# Mutating a nanobody against trehalose 6-phosphate phosphatase

The target is trehalose 6-phosphate phosphatase from Corynebacterium.

Target sequence: MTDRIIDAAKSIKLLVVSDFDGTIAGFADDPTQVPINTRTMHALEELALLPNTFVAILSGRDLDNLTSLVELNAPIMLVGSHGAESSSSPVTLSDEQVTVLQRCTTALEAVAEDYPGAYVERKPFHRVFHVRRMDNPEERETALARAREVLSGEDVIVKGGKNIIELAMLDINKGTWIDAVREQLNCDCVVFAGDDVTDEDGFRALGDFDFGVKVGAGESAAHMHLEDDLEAVADMFTALYEARRDYK

Starting nanobody, numbered sequentially along the chain: QVQLVESGGGLVQAGGSLRLACIASGRTFSDYAMAWFRQAPGKEREFVAAILIELGPLYYGESVKGRFTISRDNAKNTVYLQMNRLKPEDTAVYFCAAVPLSEFGTVDPEDFDFWGQGTQVTVSS

Computed backbone of the complex, before any changes:
Amino acid sequence: MTDRIIDAAKSIKLLVVSDFDGTIAGFADDPTQVPINTRTMHALEELALLPNTFVAILSGRDLDNLTSLVELNAPIMLVGSHGAESSSSPVTLSDEQVTVLQRCTTALEAVAEDYPGAYVERKPFHRVFHVRRMDNPEERETALARAREVLSGEDVIVKGGKNIIELAMLDINKGTWIDAVREQLNCDCVVFAGDDVTDEDGFRALGDFDFGVKVGAGESAAHMHLEDDLEAVADMFTALYEARRDYK
Amino acid sequence: QVQLVESGGGLVQAGGSLRLACIASGRTFSDYAMAWFRQAPGKEREFVAAILIELGPLYYGESVKGRFTISRDNAKNTVYLQMNRLKPEDTAVYFCAAVPLSEFGTVDPEDFDFWGQGTQVTVSS
């Protein structure tokens, strides 16, 4: 950890990116009342005030939801829908894409009717088919396979995750977001922390001189793992801030 | 290398809104950090807002934070300032400014290379 933090701190232009749920914030039954780690938020806000240091929170949540959960005191980029939503540049679907999205939504909801407890979460550019709450847990993989089948042949992007199938209407993910922003800002180094399968797109976008940090266990393209502990994440971002401050 | 022309100024009552636009001419608009400054009579030029790329980051002066929104549209070579809940203290000439992203350092006026001629905003009580 120390060597990569020091190398990131020495970069000329640094982009610091963090996932929200499972990285900055814990999980809660009410997703509007998640416990946010204030040490992590403070470190990210302090980083954003340093010269040539740019900070983003890059989340799967829609932007309105994400914005409602955080009060920012620094120039942090808030990015929702896995990169498809930004506070400064709205993205919209074509009429054809809206039609496809509606058709796919109807098909997924029909599948959910056959599996009590399965449901479809609606986001501006995504649909998420959830199976974790199914009454009959042994049928989860069958429900996921069925959901993937009904999306087959549609001009959409389909990704699996733990107990989910996610439909995306746009070819924008955390990796493509990172690539675009680092190129435009001409950043030498990217630090990215995340905990979920959608963060793997972000980790795969990183090079040998970047720093990808996976929160929790499991095979990952990230350069290192942290314990599944919000305080471990806070310690890492605090160390990055202190090193960056001292070099800047 | 870039010329900046502001528009959208005018007279508005307190509590009202205005949207300023600044159109840039010249190549490589996307390579520039864009900013708004303002100058009230008898005062020094004050930082209002800046935006580095379309996706941000966004910088705001403390007196306008939460009321003003900066954005840019690189396809139209335009930067915008949406001004809401306007106060008489917001009365000033508003200037668009630019500096190459590679040279961006601070939000001080002396760090910006290119300036528009300004547009007057007057907020009546």
């Amino acid at each position: 950890m120390t060597d990569r933090i020091i190398d990131a701190a020495k970069s000329i232009k640094l982009l610091v990116v963090s996932d929200f749920d499972g990285t900055i914030a814990g999980f809660a039954d009410d997703p509007t009342q998640v416990p946010i780690n204030t040490r992590t938020m403070h470190a990210l806000e302090e980083l954003a005030l340093l010269p040539n240091t740019f900070v983003a929170i890059l989340s799967g949540r829609d932007l309105d939801n994400l914005t409602s959960l955080v009060e920012l005191n620094a120039p942090i980029m808030l990015v929702g829908s896995h990169g498809a939503e930004s506070s400064s540049s709205p993205v919209t679907l074509s009429d054809e894409q809206v039609t496809v999205l509606q058709r796919c939504t109807t098909a997924l909801e029909a599948v959910a009717e056959d599996y009590p407890g399965a449901y479809v979460e609606r986001k501006p550019f995504h649909r998420v088919f959830h199976v974790r709450r199914m009454d009959n847990p042994e049928e989860r993989e069958t429900a996921l396979a069925r959901a993937r089948e009904v999306l087959s042949g549609e001009d959409v992007i389909v990704k699996g995750g733990k107990n989910i199938i996610e439909l995306a209407m746009l070819d924008i993910n955390k990796g493509t977001w990172i690539d675009a922003v680092r190129e435009q800002l001409n950043c030498d180094c990217v630090v990215f922390a995340g905990d979920d399968v959608t963060d793997e797109d972000g980790f795969r976008a990183l090079g040998d001189f970047d720093f990808g940090v996976k929160v929790g266990a499991g095979e990952s393209a990230a350069h290192m793992h942290l314990e599944d502990d919000l305080e471990a994440v806070a310690d890492m971002f605090t160390a990055l801030y202190e090193a960056r401050r001292d070099y800047k | 290398q870039v010329q900046l022309v502001e528009s959208g100024g005018g007279l508005v009552q307190a509590g009202g809104s205005l949207r300023l636009a600044c159109i840039a001419s010249g190549r490589t608009f996307s390579d520039y950090a864009m900013a708004w400054f303002r100058q009230a009579p008898g005062k020094e030029r004050e930082f209002v807002a800046a935006i580095l790329i379309e996706l941000g980051p966004l910088y705001y002066g403390e007196s306008v934070k939460g009321r003003f929104t900066i954005s840019r549209d690189n396809a139209k070579n335009t930067v915008y300032l949406q001004m809401n809940r306007l106060k008489p203290e917001d009365t000033a000439v508003y200037f668009c400014a630019a500096v190459p992203l590679s040279e961006f350092g601070t939000v001080d006026p002396e760090d910006f290379d290119f300036w528009g001629q300004g547009t007057q905003v007057t907020v009546s009580s």

Every structure and binding outcome described here is computed, not measured.

## 1. Leu101→Ile

Leu101, in the nanobody's CDR3, hydrogen-bonds through its backbone to the target's Lys13. Is the Leu101→Ile mutant likely to gain or lose affinity?

It is predicted to gain, and it becomes the template, the best design so far and the base for further mutations. Ile101 lacks the bond to Lys13 in this model but rests against the target's Leu185. Isoleucine branches closer to the backbone than leucine, which may suit that hydrophobic contact in this pose.

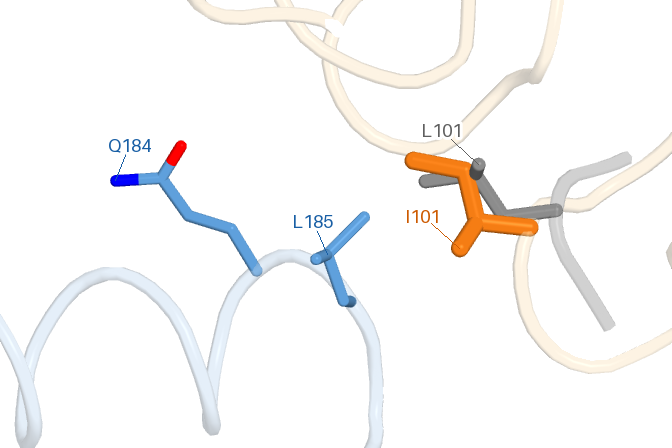
Leu101→Ile beside the target's Gln184 and Leu185, with the old side chain in gray, the new one in orange and target residues in blue. The close-ups each come from a single predicted structure, whose polar contacts are dashed; the description keeps to bonds found in a majority of the models.

## 2. Pro57→Leu

Pro57, in CDR2, lies against the target's Phe54 and Met77. Is Pro57→Leu harmful or helpful?

Helpful, according to the prediction, so Leu57 joins the template. It covers the target's Pro75, Ile76 and Met77, and the pose shifts. The nanobody's Leu55 now reaches Leu185, Phe104 meets the target's Phe54, and the Ser102 backbone bonds to Lys13. Meanwhile, its Leu52 leaves Phe54 and Leu185, and its Ile53 leaves Gln184. Leucine probably fills this nonpolar patch better, though the gain may belong to the whole rearrangement.

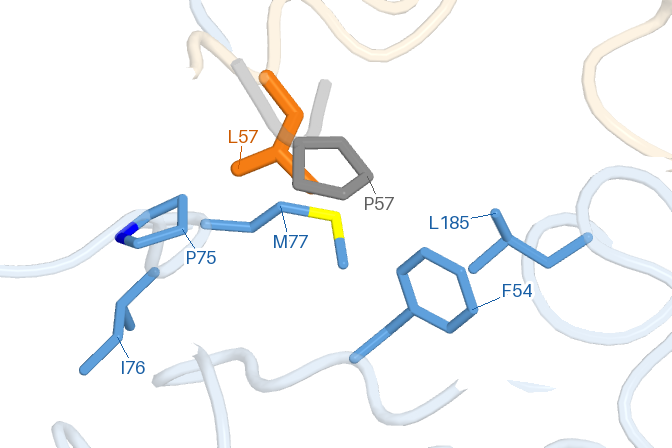
Pro57→Leu with the target's Phe54, Pro75, Ile76, Met77 and Leu185.

## 3. Glu54→Thr

The nanobody's Glu54, in CDR2, hydrogen-bonds to the target's Ser89 and, through its backbone, to Ser88. With Glu54→Thr, would the complex be more or less stable?

About equally stable in the model, and the template stays as it is. Thr54 keeps the backbone bond and trades Ser89 for the target's Gln184. Exchanging one polar partner for another appears to be an even swap.

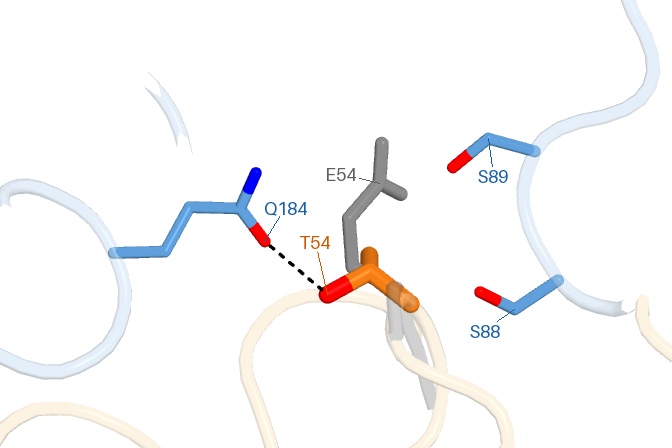
Glu54→Thr with the target's Ser88, Ser89 and Gln184.

## 4. Glu54→Ser and Leu58→Arg

The nanobody's Glu54 still bonds to the target's Ser88 and Ser89, while Leu58, also in CDR2, only grazes the target's Pro75. Would a mutant with both Glu54→Ser and Leu58→Arg be a stronger or a weaker candidate?

Stronger, the prediction suggests, and both mutations enter the template. Ser54 keeps the backbone bond to Ser88 and bonds to Gln184 in place of Ser89. Arg58 has as little contact with Pro75 as leucine had. Threonine formed the same bonds at position 54 without a gain, so the contacts do not explain the improvement, and neither mutation can take the credit alone.

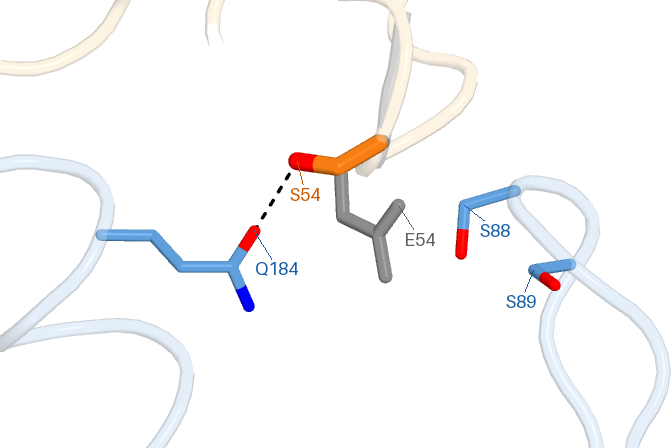
Glu54→Ser with the target's Ser88, Ser89 and Gln184.

## 5. Leu57→Tyr

The nanobody's Leu57 sits on the target's Pro75, Ile76 and Met77. Does the Leu57→Tyr mutant at least match the template?

No, it is predicted to fall far short and is set aside. Tyr57 touches the same residues and even adds a hydrogen bond to the Pro75 backbone. However, the nanobody's Leu55 loses Met77, and its framework residue Arg72 stops packing against Ser88. The ring may be too bulky to let its neighbors settle, a cost the new bond does not repay.

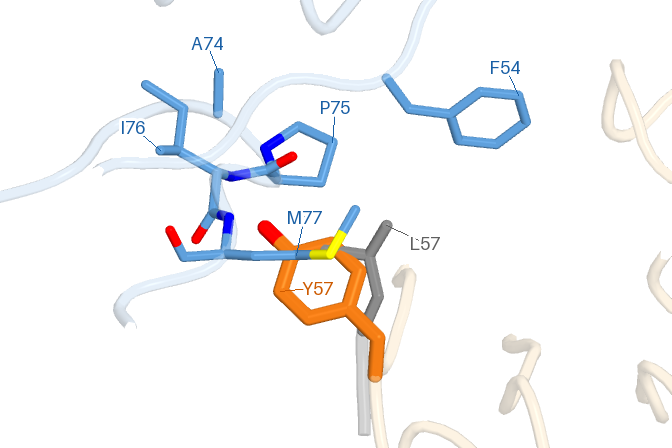
Leu57→Tyr with the target's Phe54, Ala74, Pro75, Ile76 and Met77.

## 6. Gly56→Tyr

Gly56, in CDR2, just brushes the target's Ser88. Is Gly56→Tyr likely to raise or lower affinity?

Probably neither: predicted affinity holds, and the template keeps glycine. Tyr56 lies against the target's Ser87 and Ser88. There seems to be room for a ring here, but small polar serines offer it little hydrophobic surface to bury.

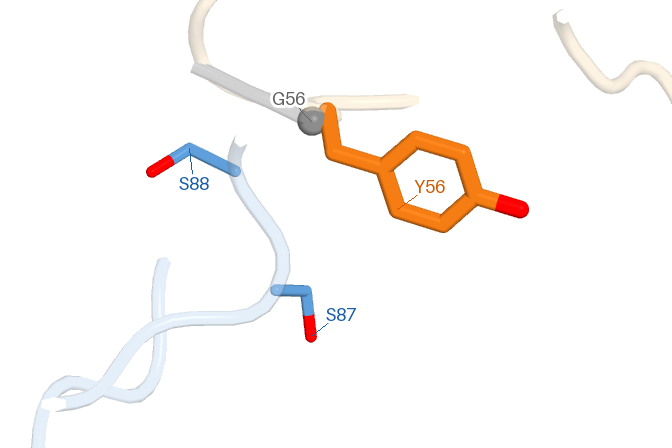
Gly56→Tyr with the target's Ser87 and Ser88.

## 7. Leu55→Met

Leu55, in CDR2, nestles against the target's Met77, Val181 and Leu185, and its backbone bonds to Ser88. Does Leu55→Met help or harm?

Neither, as modelled, so leucine stays. Met55 touches Gln184 and Leu185, giving up the contacts with Met77, Val181 and Ser88. A flexible nonpolar chain may find an equivalent fit, though the contacts alone do not show why those losses cost so little.

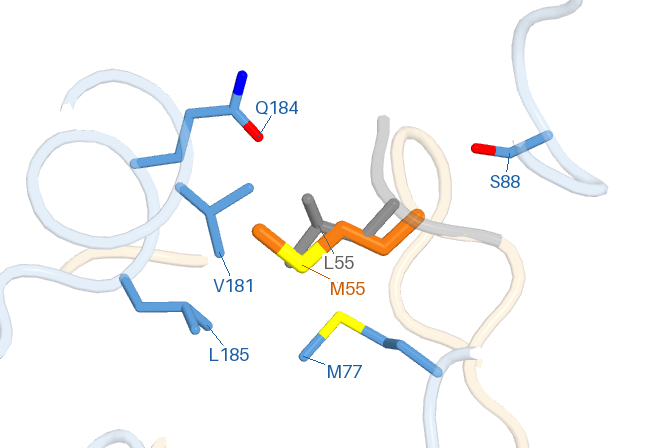
Leu55→Met with the target's Met77, Ser88, Val181, Gln184 and Leu185.

## 8. Phe104→Lys

Phe104, in CDR3, packs against the target's Phe54 and bonds through its backbone to Lys13. Would Phe104→Lys make the complex more or less stable?

Much less stable, by prediction, and the mutant is dropped. Lys104 keeps the backbone bond but loses the aromatic contact. The nanobody's Ile101 moves from Leu185 to Gln184, its Ser54 loses the bond to Gln184, and its Arg72 no longer packs on Ser88. Lysine is probably a poor cover for a hydrophobic ring, and its positive charge may be unwelcome near the target's Lys13.

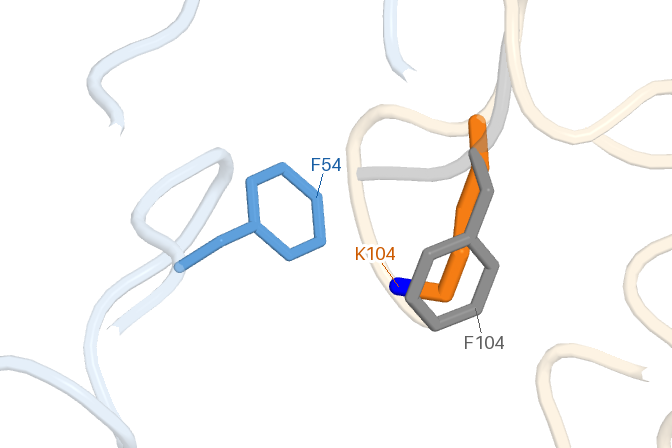
Phe104→Lys beside the target's Phe54.

## 9. Ile101→Phe

In the current template, Ile101 both rests on the target's Leu185 and makes a backbone bond to Lys13. Is the Ile101→Phe mutant a stronger or a weaker candidate?

Far weaker in the prediction, so isoleucine remains. Phe101 contacts Gln184 and Leu185 but has no bond to Lys13. The nanobody's Ser54 and Ser102 both lose their bonds to Gln184, and Leu55 loses Val181. The larger ring plausibly wedges both loops away from the target helix that carries these residues.

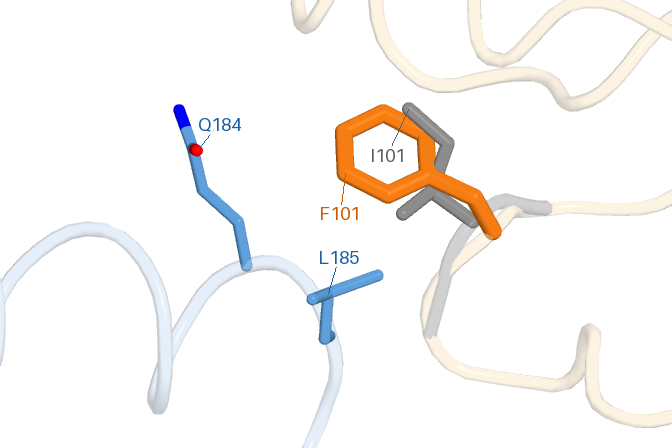
Ile101→Phe with the target's Gln184 and Leu185.

## 10. Thr106→Ser

Thr106, in CDR3, makes only glancing contact with the target's Pro51. If the bar is a binder as good as the template, does Thr106→Ser clear it?

Yes, it is predicted to match the template, though without displacing it. Ser106 has no lasting contact with the target, while the nanobody's Arg72 picks up a bond to the Ser87 backbone. The lost methyl group probably did little at this edge of the interface.

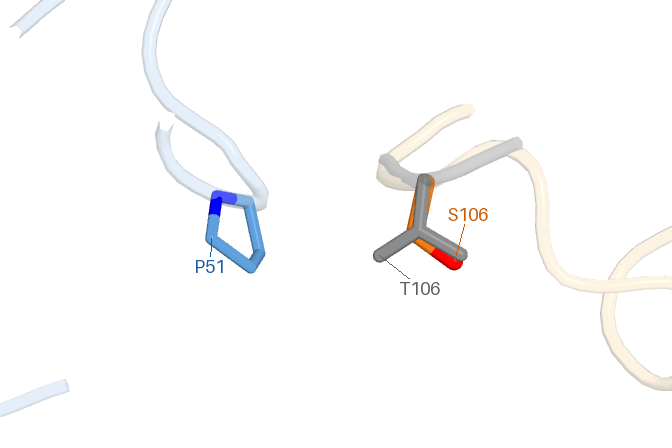
Thr106→Ser beside the target's Pro51.

## 11. Tyr59→Glu

Tyr59, in CDR2, leans on the target's Pro75. Should the Tyr59→Glu mutant be expected to gain or lose affinity?

It is expected to lose, and it is not kept. Glu59 still reaches Pro75, but the nanobody's Ile101 loses its backbone bond to Lys13. Aromatic rings stack well on proline, and a charged carboxylate is likely a poor substitute for that flat face.

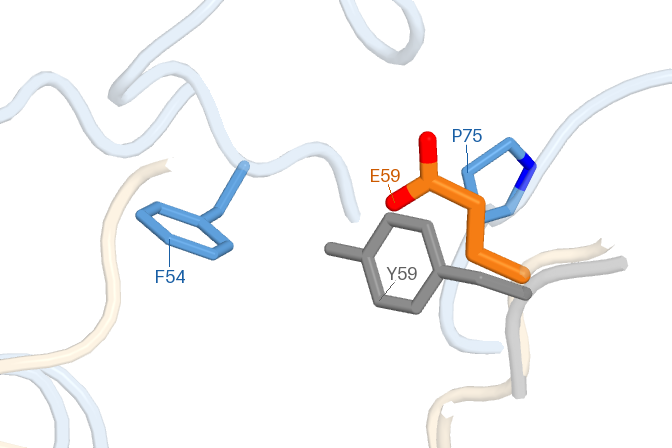
Tyr59→Glu with the target's Phe54 and Pro75.

## 12. Tyr59→Trp

The template retains Tyr59 against the target's Pro75. Is Tyr59→Trp helpful or harmful?

Harmful, the model indicates, and tyrosine stays. Trp59 keeps Pro75 and also reaches the target's Phe54, so the contacts give no clear reason for the decline. Since glutamate also fares worse, the site may want a ring of about tyrosine's size and shape.

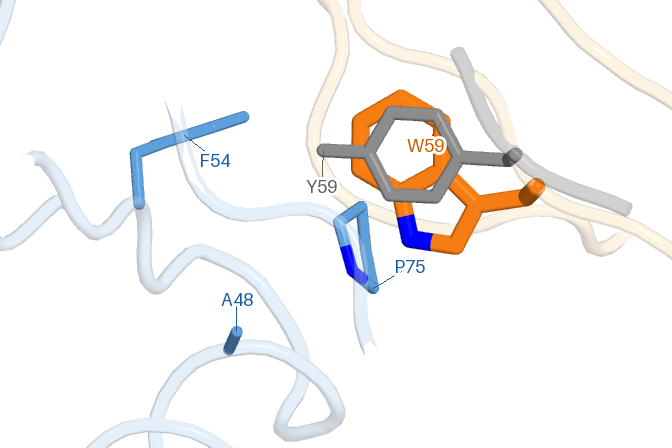
Tyr59→Trp with the target's Ala48, Phe54 and Pro75.

## 13. Ser102→Ala

Ser102, in CDR3, uses its backbone to bond to the target's Lys13 and to the backbone of Gln184. Would the complex be more or less stable with Ser102→Ala?

Its computed stability is about the same, and the template is unchanged. Ala102 preserves these bonds. They belong to the main chain, which is presumably why the serine hydroxyl is dispensable.

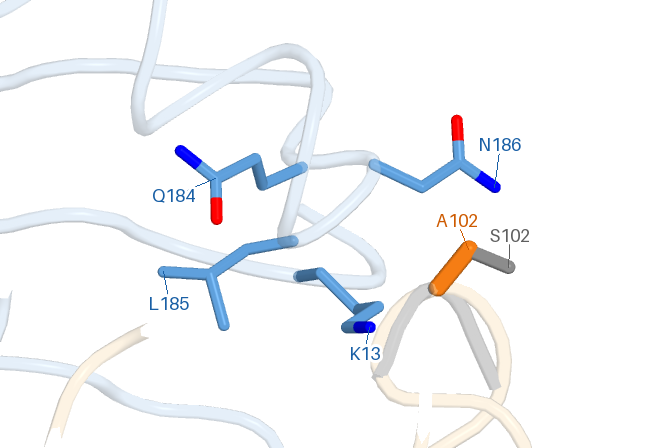
Ser102→Ala with the target's Lys13, Gln184, Leu185 and Asn186.

## 14. Leu57→Pro

The nanobody's Leu57 spans the target's Pro75, Ile76 and Met77. Would Leu57→Pro, which restores the starting residue, give a stronger or a weaker candidate?

A much weaker one is predicted, so leucine is retained. Pro57 touches Pro75 and Met77 but misses Ile76. The nanobody's Leu55 slips from Met77 and Val181 to Ser86, its Ser54 loses Gln184, and its Leu52 returns to the target's Phe54. These contacts partly resemble the starting ones, suggesting that the short, rigid proline cannot support the newer arrangement of CDR2.

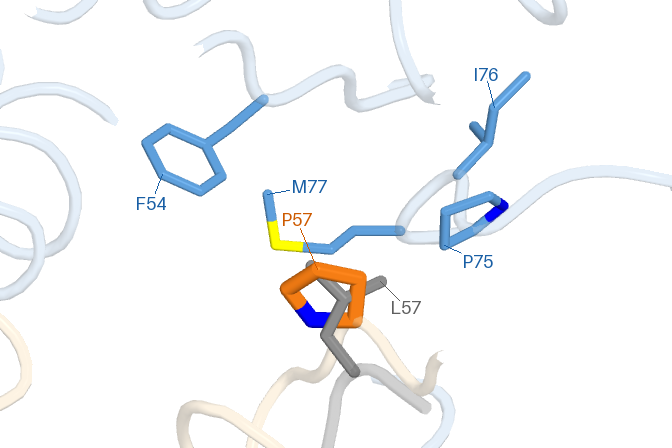
Leu57→Pro with the target's Phe54, Pro75, Ile76 and Met77.

## 15. Leu57→Asn

Leu57 remains on the target's Pro75, Ile76 and Met77. Is the Leu57→Asn mutant at least as good as the template?

No, it falls short in the prediction and is discarded. Asn57 holds only Met77, while the nanobody's Leu52 gains contact with the target's Phe54. Asparagine is close to leucine in size but polar, so the patch seems to need hydrophobic character as well as a fitting shape.

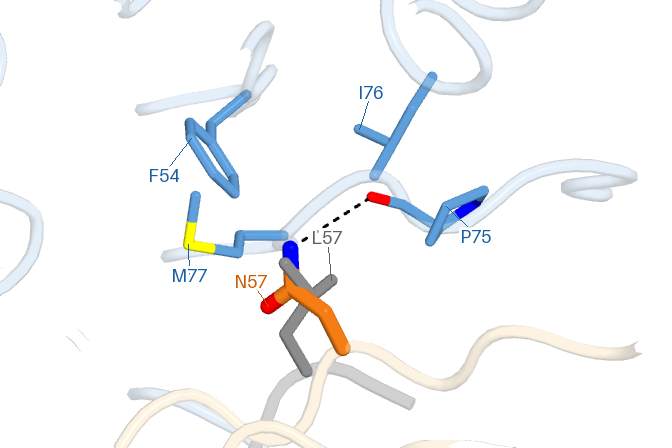
Leu57→Asn with the target's Phe54, Pro75, Ile76 and Met77.

## 16. Gly56→Ala and Ile101→Leu

The nanobody's Gly56 lightly touches the target's Ser88, while Ile101 contacts Leu185 and bonds through its backbone to Lys13. Together, are Gly56→Ala and Ile101→Leu likely to raise or lower affinity?

Predicted affinity holds, and neither mutation is adopted. Ala56 settles against Ser88, Leu101 touches Gln184 and Leu185 without the Lys13 bond, and the nanobody's Leu52 meets the target's Phe54. Unlike in the starting design, leucine reaches Leu185 here, which may be enough. Alanine could also be offsetting a loss; the paired mutations cannot be separated.

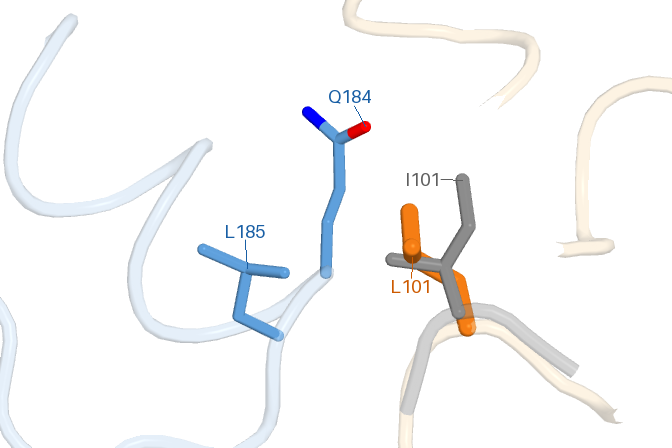
Ile101→Leu with the target's Gln184 and Leu185.

## What does this target want from a binder?

The best design is mutant 4, carrying Glu54→Ser, Pro57→Leu, Leu58→Arg and Leu101→Ile. It is predicted to bind far better than the starting nanobody, and its interface is modelled with confidence.

Final sequence: QVQLVESGGGLVQAGGSLRLACIASGRTFSDYAMAWFRQAPGKEREFVAAILISLGLRYYGESVKGRFTISRDNAKNTVYLQMNRLKPEDTAVYFCAAVPISEFGTVDPEDFDFWGQGTQVTVSS

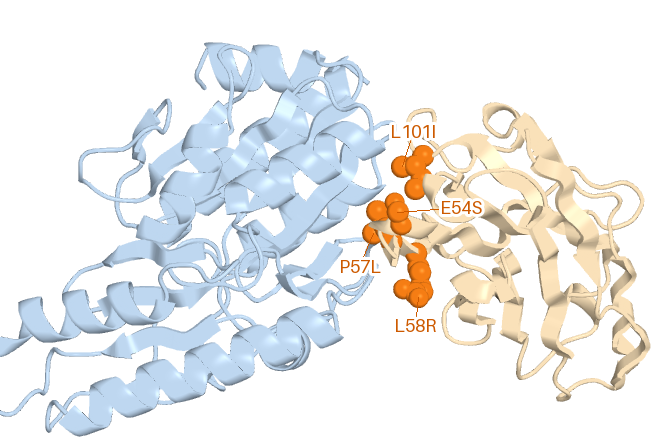
The whole final complex, with the target in pale blue, the nanobody in pale orange and the side chains that differ from the start as orange spheres.

The predictions favor well-fitted nonpolar side chains on the target's hydrophobic surface. In the nanobody, that means leucine at 57 over Pro75, Ile76 and Met77, leucine or methionine at 55, and a branched aliphatic residue such as isoleucine at 101 against Leu185. They also favor phenylalanine at 104 on the target's Phe54 and tyrosine at 59 on Pro75.

Backbone hydrogen bonds surround this packing: nanobody positions 54 and 55 bond to the target's Ser88, positions 101, 102 and 104 to Lys13, 102 also to Gln184, and 105 to Asn52. Framework Arg72 adds contact with Ser88. Serine at 54 is favored in combination with arginine at 58, while positions 56, 102 and 106 tolerate the changes tried.

The predictions argue against larger rings at nanobody positions 57, 59 and 101, proline or asparagine at 57, and charge in place of the rings at 59 and 104. An added contact is no guarantee of improvement, especially when it unseats its neighbors.